# Interface mutations in a minibinder against a DUF47 family protein

The target is a DUF47 family protein from Thermofilum sp.

Target sequence: MFSVSAENFNVKLRELYNSYIEVLEMGDVEKALETGVKVLEELLTLTRRNVLESIANPNVKEIAVEILLHYEKELSFIKGAREAVRSMPPLYTTTVADRALENLSSCINGLFNFAVGALLVMADVLSYADHQAFS

Starting binder sequence: MTELEKKAERLEELLKESRELALKANNAESSKDKLKYIRQYRKVSDEIMDLAGTPEEYAELLELSAEAR

Predicted structure:
């Protein structure tokens, strides 16, 4: 169960990252933000399915839950900010609004890097817990 | 400098720190080091969200930070 889950997880993570990078290379900030949010949402769903449901050790599960709760919180905040930028009358010029969207894209990139790091920790923890539980 | 402009400067500093911590977490060799940087990232990220208060204010601060550049 756990080892098969880890391999599928790595494949899916690579697919999601490639989707994000492909859109980023188009240079359309609005599409990059939209795709980036979708990638982060799919990554969250994948993590819940493959990590929380698979972890038996309560101390390991607590760590995974803390990481996922923070991920959900930050993703929600980024989504709200994106909606606010899109719906607000321009406080500044159109160029400033475009730069604000670029800053949000940078925040998405930061959250993606955090998620990759956290997912690698969860993969190690699942492998370690599997070893501890069945060795 | 206005209070809002001071907040925008602070936000920019925190965003830089959060990005650096996320990269450290991703690149760390051990799970122990990864967890250390993950916890630090969460603290900085919570500080960012507390500074902004709401997603709407966050959007305003991001625009102000972008204008200053």
């Amino acid at each position: 169960m756990f080892s098969v889950s880890a391999e599928n997880f790595n494949v899916k993570l690579r697919e999601l990252y490639n989707s994000y990078i492909e859109v980023l290379e188009m240079g359309d900030v609005e599409k990059a933000l939209e795709t980036g949010v979708k990638v982060l949402e799919e990554l969250l769903t994948l993590t819940r399915r493959n990590v929380l449901e698979s972890i038996a050790n309560p101390n390991v599960k607590e760590i995974a839950v803390e990481i996922l709760l923070h991920y959900e919180k930050e993703l929600s905040f980024i989504k709200g900010a994106r909606e606010a930028v899109r719906s607000m009358p321009p406080l500044y010029t159109t160029t400033v609004a475009d730069r604000a969207l670029e800053n949000l894209s940078s925040c998405i990139n930061g959250l993606f890097n955090f998620a990759v790091g956290a997912l690698l920790v969860m993969a190690d923890v699942l492998s370690y817990a599997d070893h501890q539980a069945f060795s | 400098m206005t209070e809002l402009e001071k907040k925008a400067e602070r936000l920019e500093e925190l965003l830089k720190e959060s990005r650096e911590l996320a990269l450290k977490a991703n690149n760390a060799e051990s799970s122990k080091d990864k967890l250390k940087y993950i916890r630090q990232y969460r603290k900085v990220s919570d500080e960012i969200m507390d500074l902004a208060g709401t997603p709407e204010e966050y959007a305003e601060l991001l625009e102000l930070s972008a204008e200053a550049r």

All complexes described here are computer models, and the binding outcomes drawn from them are predicted rather than measured.

## 1. L15Q/I38F/S65I

With L15Q/I38F/S65I, computed binding goes down relative to the starting design. Binder Ile38, on helix 2, originally rests against target Phe114, whereas binder Leu15 (helix 1) and Ser65 (helix 3) make no consistent contact. The variant cannot be placed reliably on the target. A bulky ring at position 38 may crowd the interface, but the three effects are not separated. The starting design is retained.

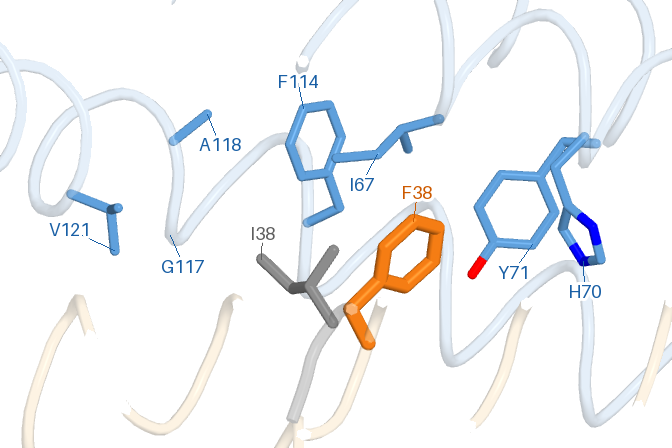
Binder mutation I38F near target Ile67, Phe114, Ala118 and Val121, with the old side chain gray, the new one orange and target residues blue. Throughout, dashed lines are the polar contacts of just the one model drawn; some don't hold up in repeat predictions, and the text doesn't count them.

## 2. Y41L/E63F

Y41L/E63F is expected to hurt binding and is set aside. Binder Tyr41, on helix 2, hydrogen-bonds to target Glu74, which a leucine side chain cannot do. Binder Glu63, on helix 3, only grazes target Val96. Losing the hydrogen bond is a plausible cause, although the variant's placement is uncertain and the added phenylalanine could also contribute.

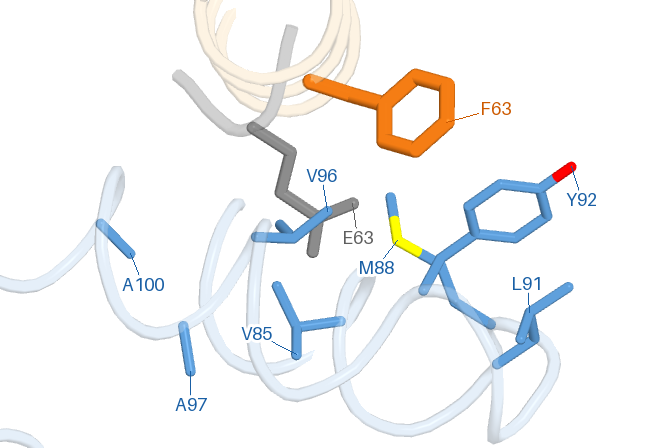
Binder mutation E63F near target Met88, Tyr92, Val96 and Ala100.

## 3. R42M

R42M gives a large predicted gain. On helix 2, binder Arg42 lies against target His70 alone, whereas methionine also reaches target Glu66, Ile67 and Phe114. A flexible, uncharged side chain probably suits this partly hydrophobic patch better than a charged group that is costly to bury. Nearby, binder Leu35 now meets target Ile63, and binder Arg39 forms a salt bridge with target Glu66. This becomes the best design so far.

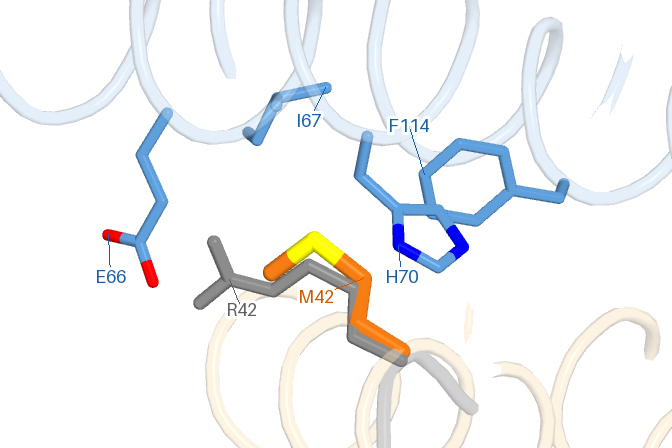
Binder mutation R42M with target Glu66, Ile67, His70 and Phe114.

## 4. R39D/Y41F

Adding R39D/Y41F sends computed binding sharply down, so neither mutation is kept. Aspartate replaces binder Arg39, the salt-bridge partner of target Glu66, with a like charge. Phenylalanine removes the hydroxyl that binder Tyr41 offers target Glu74. No dependable arrangement emerges for the variant, and the loss of either polar interaction could be responsible.

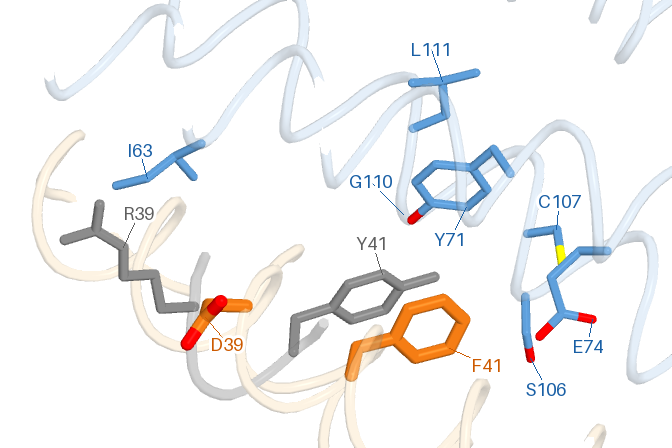
Binder mutations R39D/Y41F with target Ile63, Tyr71, Glu74 and Leu111.

## 5. K34F/I38Y

K34F/I38Y is computed to be strongly unfavorable and is dropped. In the best design so far, binder Lys34 on helix 2 lies along target Leu120 and Val121, while binder Ile38 nestles among target Ile67, Phe114, Ala118 and Val121. As in step 1, a variant with an aromatic residue at 38 has no well-defined binding mode. This suggests limited room there, although neither step isolates the position.

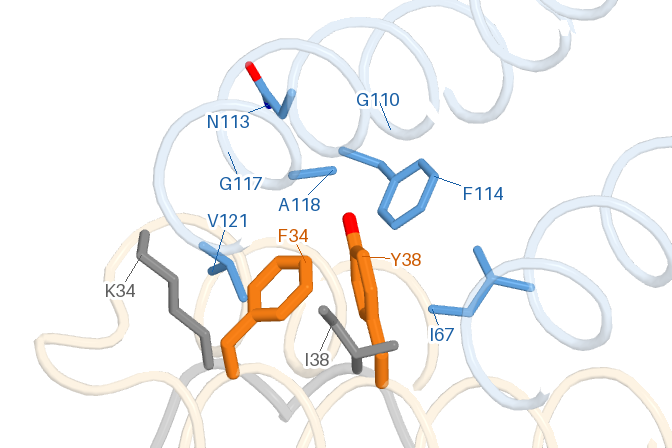
Binder mutations K34F/I38Y near target Ile67, Phe114, Ala118 and Val121.

## 6. Y58F/E63V

Computed binding goes up with Y58F/E63V, both on helix 3. Binder Phe58 keeps the tyrosine's contacts with target Phe77 and Ala81. Binder position 63 exchanges target Val96 and Ala100 for Met88, and valine plausibly suits this nonpolar region better than glutamate. On helix 1, binder Ala22 gains contact with target Gly110 and binder Asn26 hydrogen-bonds to target Asn113. Binder Ile38 loses touch with target Val121, and a backbone hydrogen bond between binder Leu62 and target Asn103 disappears. Both mutations are carried forward.

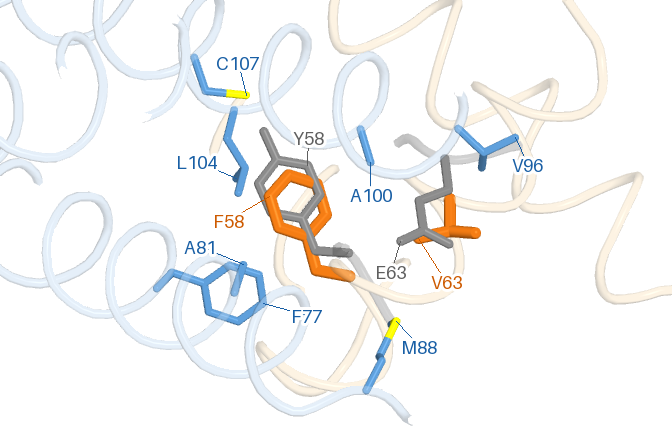
Binder mutations Y58F/E63V with target Phe77, Ala81, Met88, Val96 and Ala100.

## 7. T54S

T54S leaves computed binding essentially unchanged. Binder position 54 sits in the loop between helices 2 and 3, where threonine and serine alike only brush target Phe77, so the methyl group appears dispensable. Binder Asn26 loses its packing against target Asn113 at no evident cost. Threonine is retained.

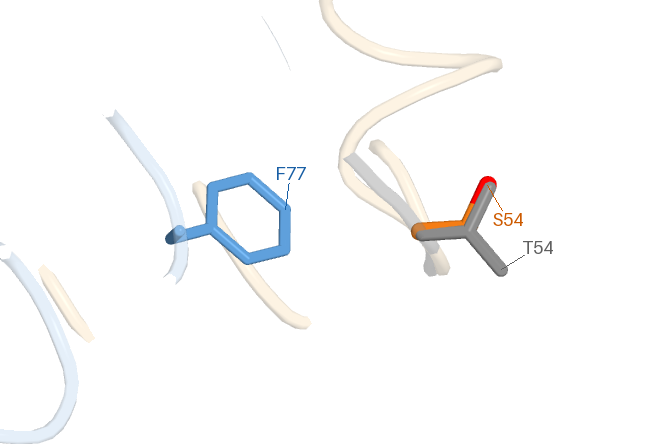
Binder mutation T54S beside target Phe77.

## 8. M49I/E56D/F58V

A large predicted loss follows M49I/E56D/F58V. Beforehand, binder Met49 on helix 2 spans target Lys73, Glu74 and Phe77. On helix 3, binder Glu56 meets target Ala84, and binder Phe58 covers target Phe77 and Ala81. The variant's position is unresolved, but shorter, β-branched residues at 49 and 58 may enclose target Phe77 poorly and are also less suited to helices. None is kept.

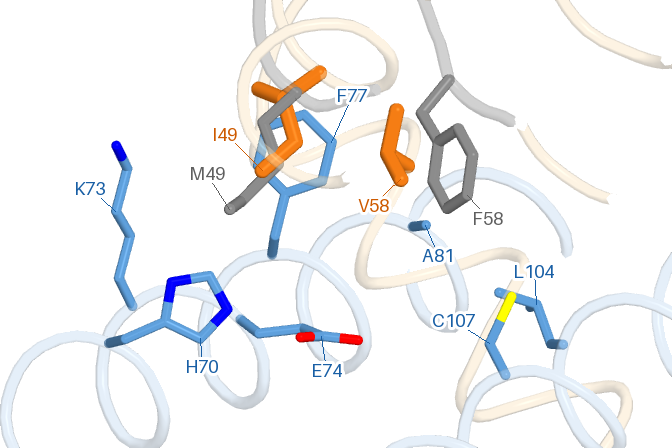
Binder mutations M49I/F58V laid onto the earlier design's pose, with target Lys73, Glu74, Phe77 and Ala81.

## 9. L15Q/F58Y/S65I

L15Q/F58Y/S65I is expected to help binding. Binder Leu15 only skims target Cys107, whereas glutamine hydrogen-bonds to target Asn103. Binder Arg19 trades its hydrogen bond to target Ser106 for bonds to the side chain and backbone of Asn103, and binder Ala66 gains contact with target Val96. The restored binder Tyr58 still meets target Phe77 and Ala81, while binder Ile65 has no lasting contact.

The new polar network may explain the gain, though no mutation is isolated. L15Q and S65I also appear in step 1, which casts suspicion on I38F there, but the backgrounds differ. This variant becomes the best design so far.

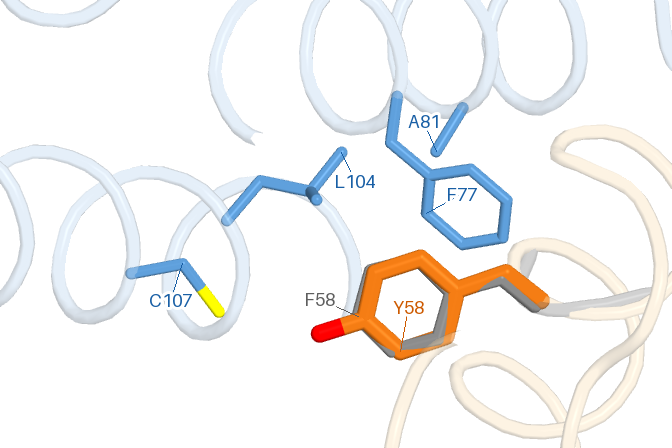
Binder mutation F58Y with target Phe77, Ala81, Leu104 and Cys107.

## 10. Y41R

Y41R is computed to be unfavorable. Binder Arg41 keeps contact with target Phe114 and turns the hydrogen bond to target Glu74 into a salt bridge, while binder Met42 gains a backbone hydrogen bond with target His70. However, binder Arg19 loses its hold on target Asn103 and Ser106. Charge pairing apparently cannot replace the fit of a ring bearing a hydroxyl, and tyrosine stays.

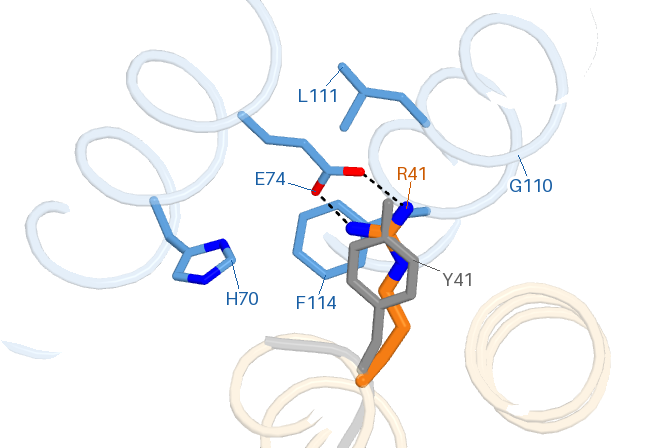
Binder mutation Y41R with target His70, Glu74 and Phe114.

## 11. K34A/L62M

K34A/L62M brings a predicted loss and is not adopted. Binder Ala34 scarcely reaches target Val121 and gives up the lysine's contact with target Leu120. On helix 3, binder Met62 keeps the leucine's contact with target Asn103 but not with Leu104. The hydrogen bonds from binder Gln15 and Arg19 to target Asn103 also vanish. Thinner packing at either site could contribute.

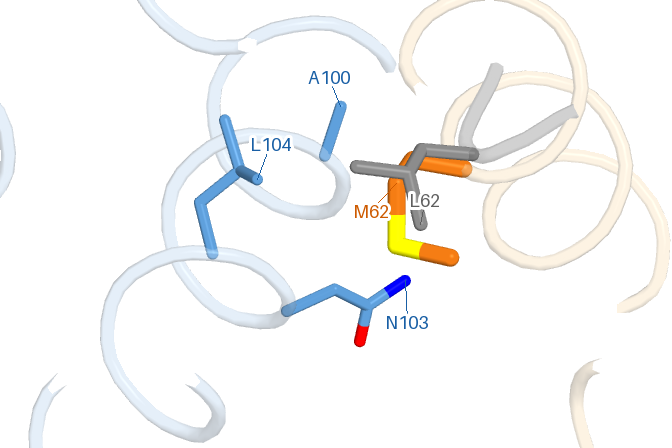
Binder mutation L62M with target Ala100, Asn103 and Leu104.

## 12. K34I/G53K

Computed binding holds about level with K34I/G53K. Binder Ile34 keeps contact with target Val121 and meets target Gly117 in place of Leu120, suggesting that nonpolar packing matters more here than the lysine's charge. Binder loop position 53 stays at the fringe of target Phe77 as either glycine or lysine. The best design so far is unchanged.

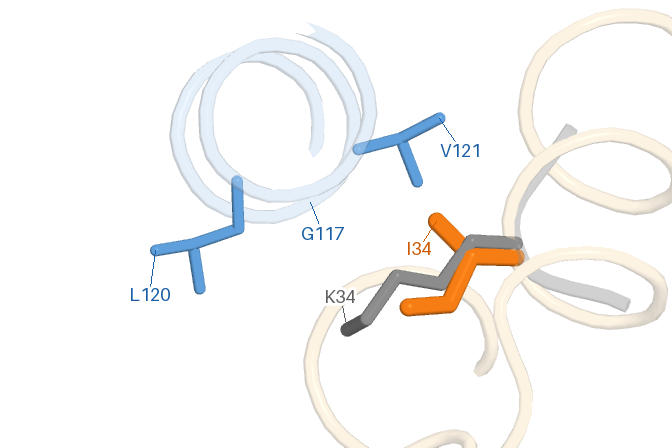
Binder mutation K34I with target Gly117, Leu120 and Val121.

## 13. A66K

A66K is expected to hurt binding. Binder Ala66, on helix 3, sits against target Val96 and Arg99 and makes a backbone hydrogen bond with the latter. Lysine keeps none of this, perhaps because a long cationic side chain fits poorly beside an arginine. Other helix 3 contacts form, including binder Val63 with target Val96, but binder Gln15 and Arg19 lose their hydrogen bonds to target Asn103. Alanine is retained.

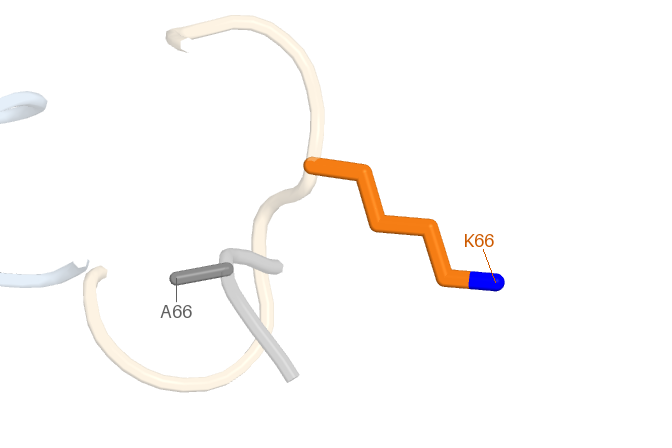
Binder mutation A66K, with the old binder laid onto the new pose.

## 14. Y41K/M42S/G53T

With Y41K/M42S/G53T, computed binding goes far down. Binder Lys41 forms a salt bridge with target Glu74, and binder Ser42 hydrogen-bonds to target Lys73. Both touch target His70, but neither retains target Phe114, and serine also loses target Glu66 and Ile67. Binder Thr53 makes no stable contact. The binder shifts, and its helix 1 hydrogen bonds to target Asn103 break. The new polar contacts seem a poor exchange for hydrophobic packing, and the variant is discarded.

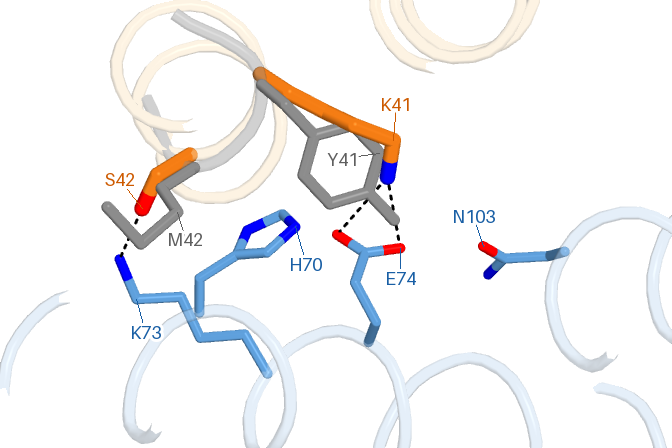
Binder mutations Y41K/M42S with target His70, Lys73 and Glu74, the old binder laid onto the new pose.

## 15. Q15S/Y58I/E67L

Q15S/Y58I/E67L produces a large predicted loss and is left behind. It alters the binder residues that hydrogen-bond to target Asn103 (position 15), cover target Phe77 and Ala81 (58), and touch target Val96 (67, on helix 3). The resulting model is too uncertain to show new contacts. Together with step 8, it suggests that position 58 needs an aromatic ring, although both steps include other mutations.

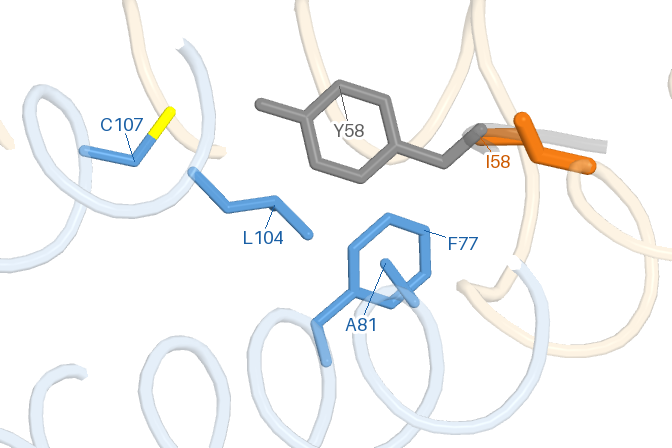
Binder mutation Y58I laid onto the earlier design's pose, with target Phe77, Ala81, Leu104 and Cys107.

## 16. R19L/Y41L/M42S

R19L/Y41L/M42S is computed to be highly unfavorable. Leucine side chains cannot reproduce the hydrogen bonds from binder Arg19 to target Asn103 or from binder Tyr41 to target Glu74. Serine is probably too small and polar to replace binder Met42 against target Ile67 and Phe114. The variant settles into no reliable orientation and is not kept.

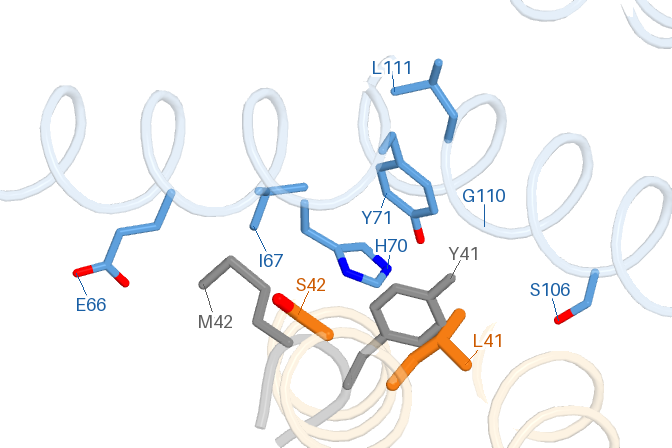
Binder mutations Y41L/M42S near target Glu66, Ile67, His70 and Tyr71.

## 17. A25Y/A52L/E56D

A25Y/A52L/E56D is expected to hurt binding greatly and is not carried forward. Binder Ala25 on helix 1 lightly touches target Gly117, binder Ala52 on helix 2 rests on target Phe77, and binder Glu56 just reaches target Ala84. Enlarging either alanine might hold the helices away from the target, but there is no trustworthy model of the variant to show the cause.

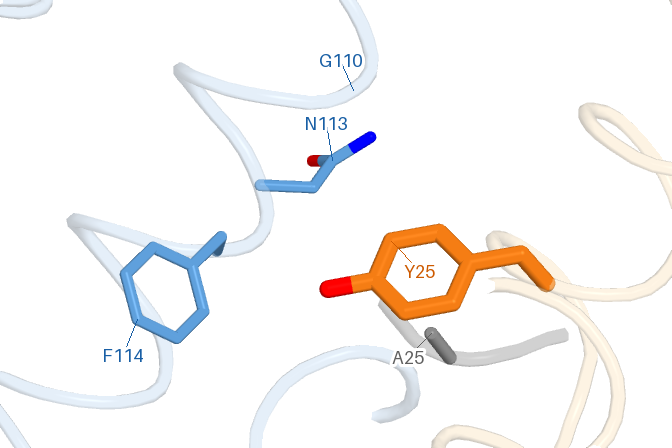
Binder mutation A25Y near target Gly110, Asn113 and Phe114.

## 18. K34Y

Computed binding goes down with K34Y. Binder Tyr34 leaves the lysine's site on target Leu120 and Val121 for target Ile67 and Phe114, and the binder moves. Its Gln15 and Arg19 lose their hydrogen bonds to target Asn103. Binder Leu62 gains contact with target Val96 and Arg99, but binder Arg69 comes near the like charge of that arginine. The ring appears to disturb the alignment of the whole interface, so lysine stays.

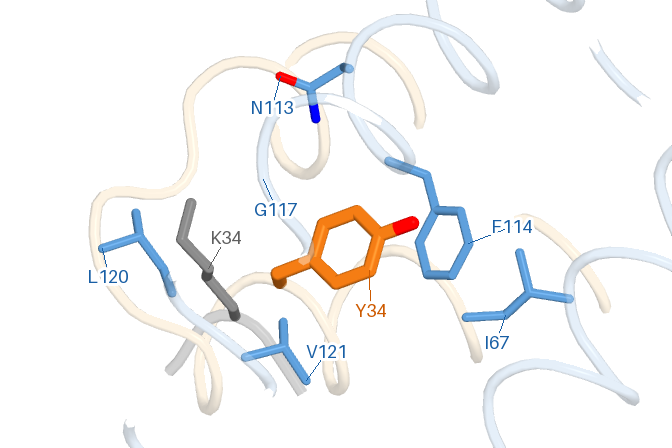
Binder mutation K34Y with target Ile67, Phe114, Leu120 and Val121.

## The best design and what the target favors

The best design overall is that of step 9. It carries L15Q/R42M/E63V/S65I and shows a large predicted gain over the start, with a confidently modeled interface.

Final binder sequence: MTELEKKAERLEELQKESRELALKANNAESSKDKLKYIRQYMKVSDEIMDLAGTPEEYAELLVLIAEAR

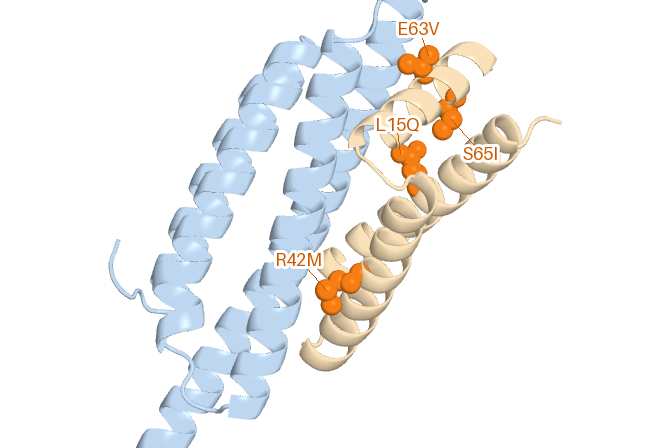
The final complex, with the target pale blue, the binder pale orange and the side chains that differ from the start as orange spheres.

The predictions favor hydrophobic packing from binder helix 2 around target Ile67 and Phe114. Single mutations give the clearest support to binder Met42, which is flexible and nonpolar, and binder Tyr41, which combines ring packing with a hydrogen bond to target Glu74. Combined mutations suggest keeping an aliphatic residue at binder position 38 and surrounding target Phe77 with binder Met49, a small Ala52 and an aromatic residue at 58.

Around this core, the models favor binder Gln15 and Arg19 as hydrogen-bond partners for target Asn103, a network that several predicted losses disrupt from a distance. They also favor a small residue at binder position 66 and, less certainly, leucine at 62 and valine at 63. Binder position 34 accepts lysine or isoleucine against target Val121.

The predictions argue against aromatic residues at binder positions 34 and 38, cationic replacements at 41 and 66, and charged or small polar residues at 42. A new salt bridge is not expected to help when it comes at the cost of existing packing and hydrogen bonds.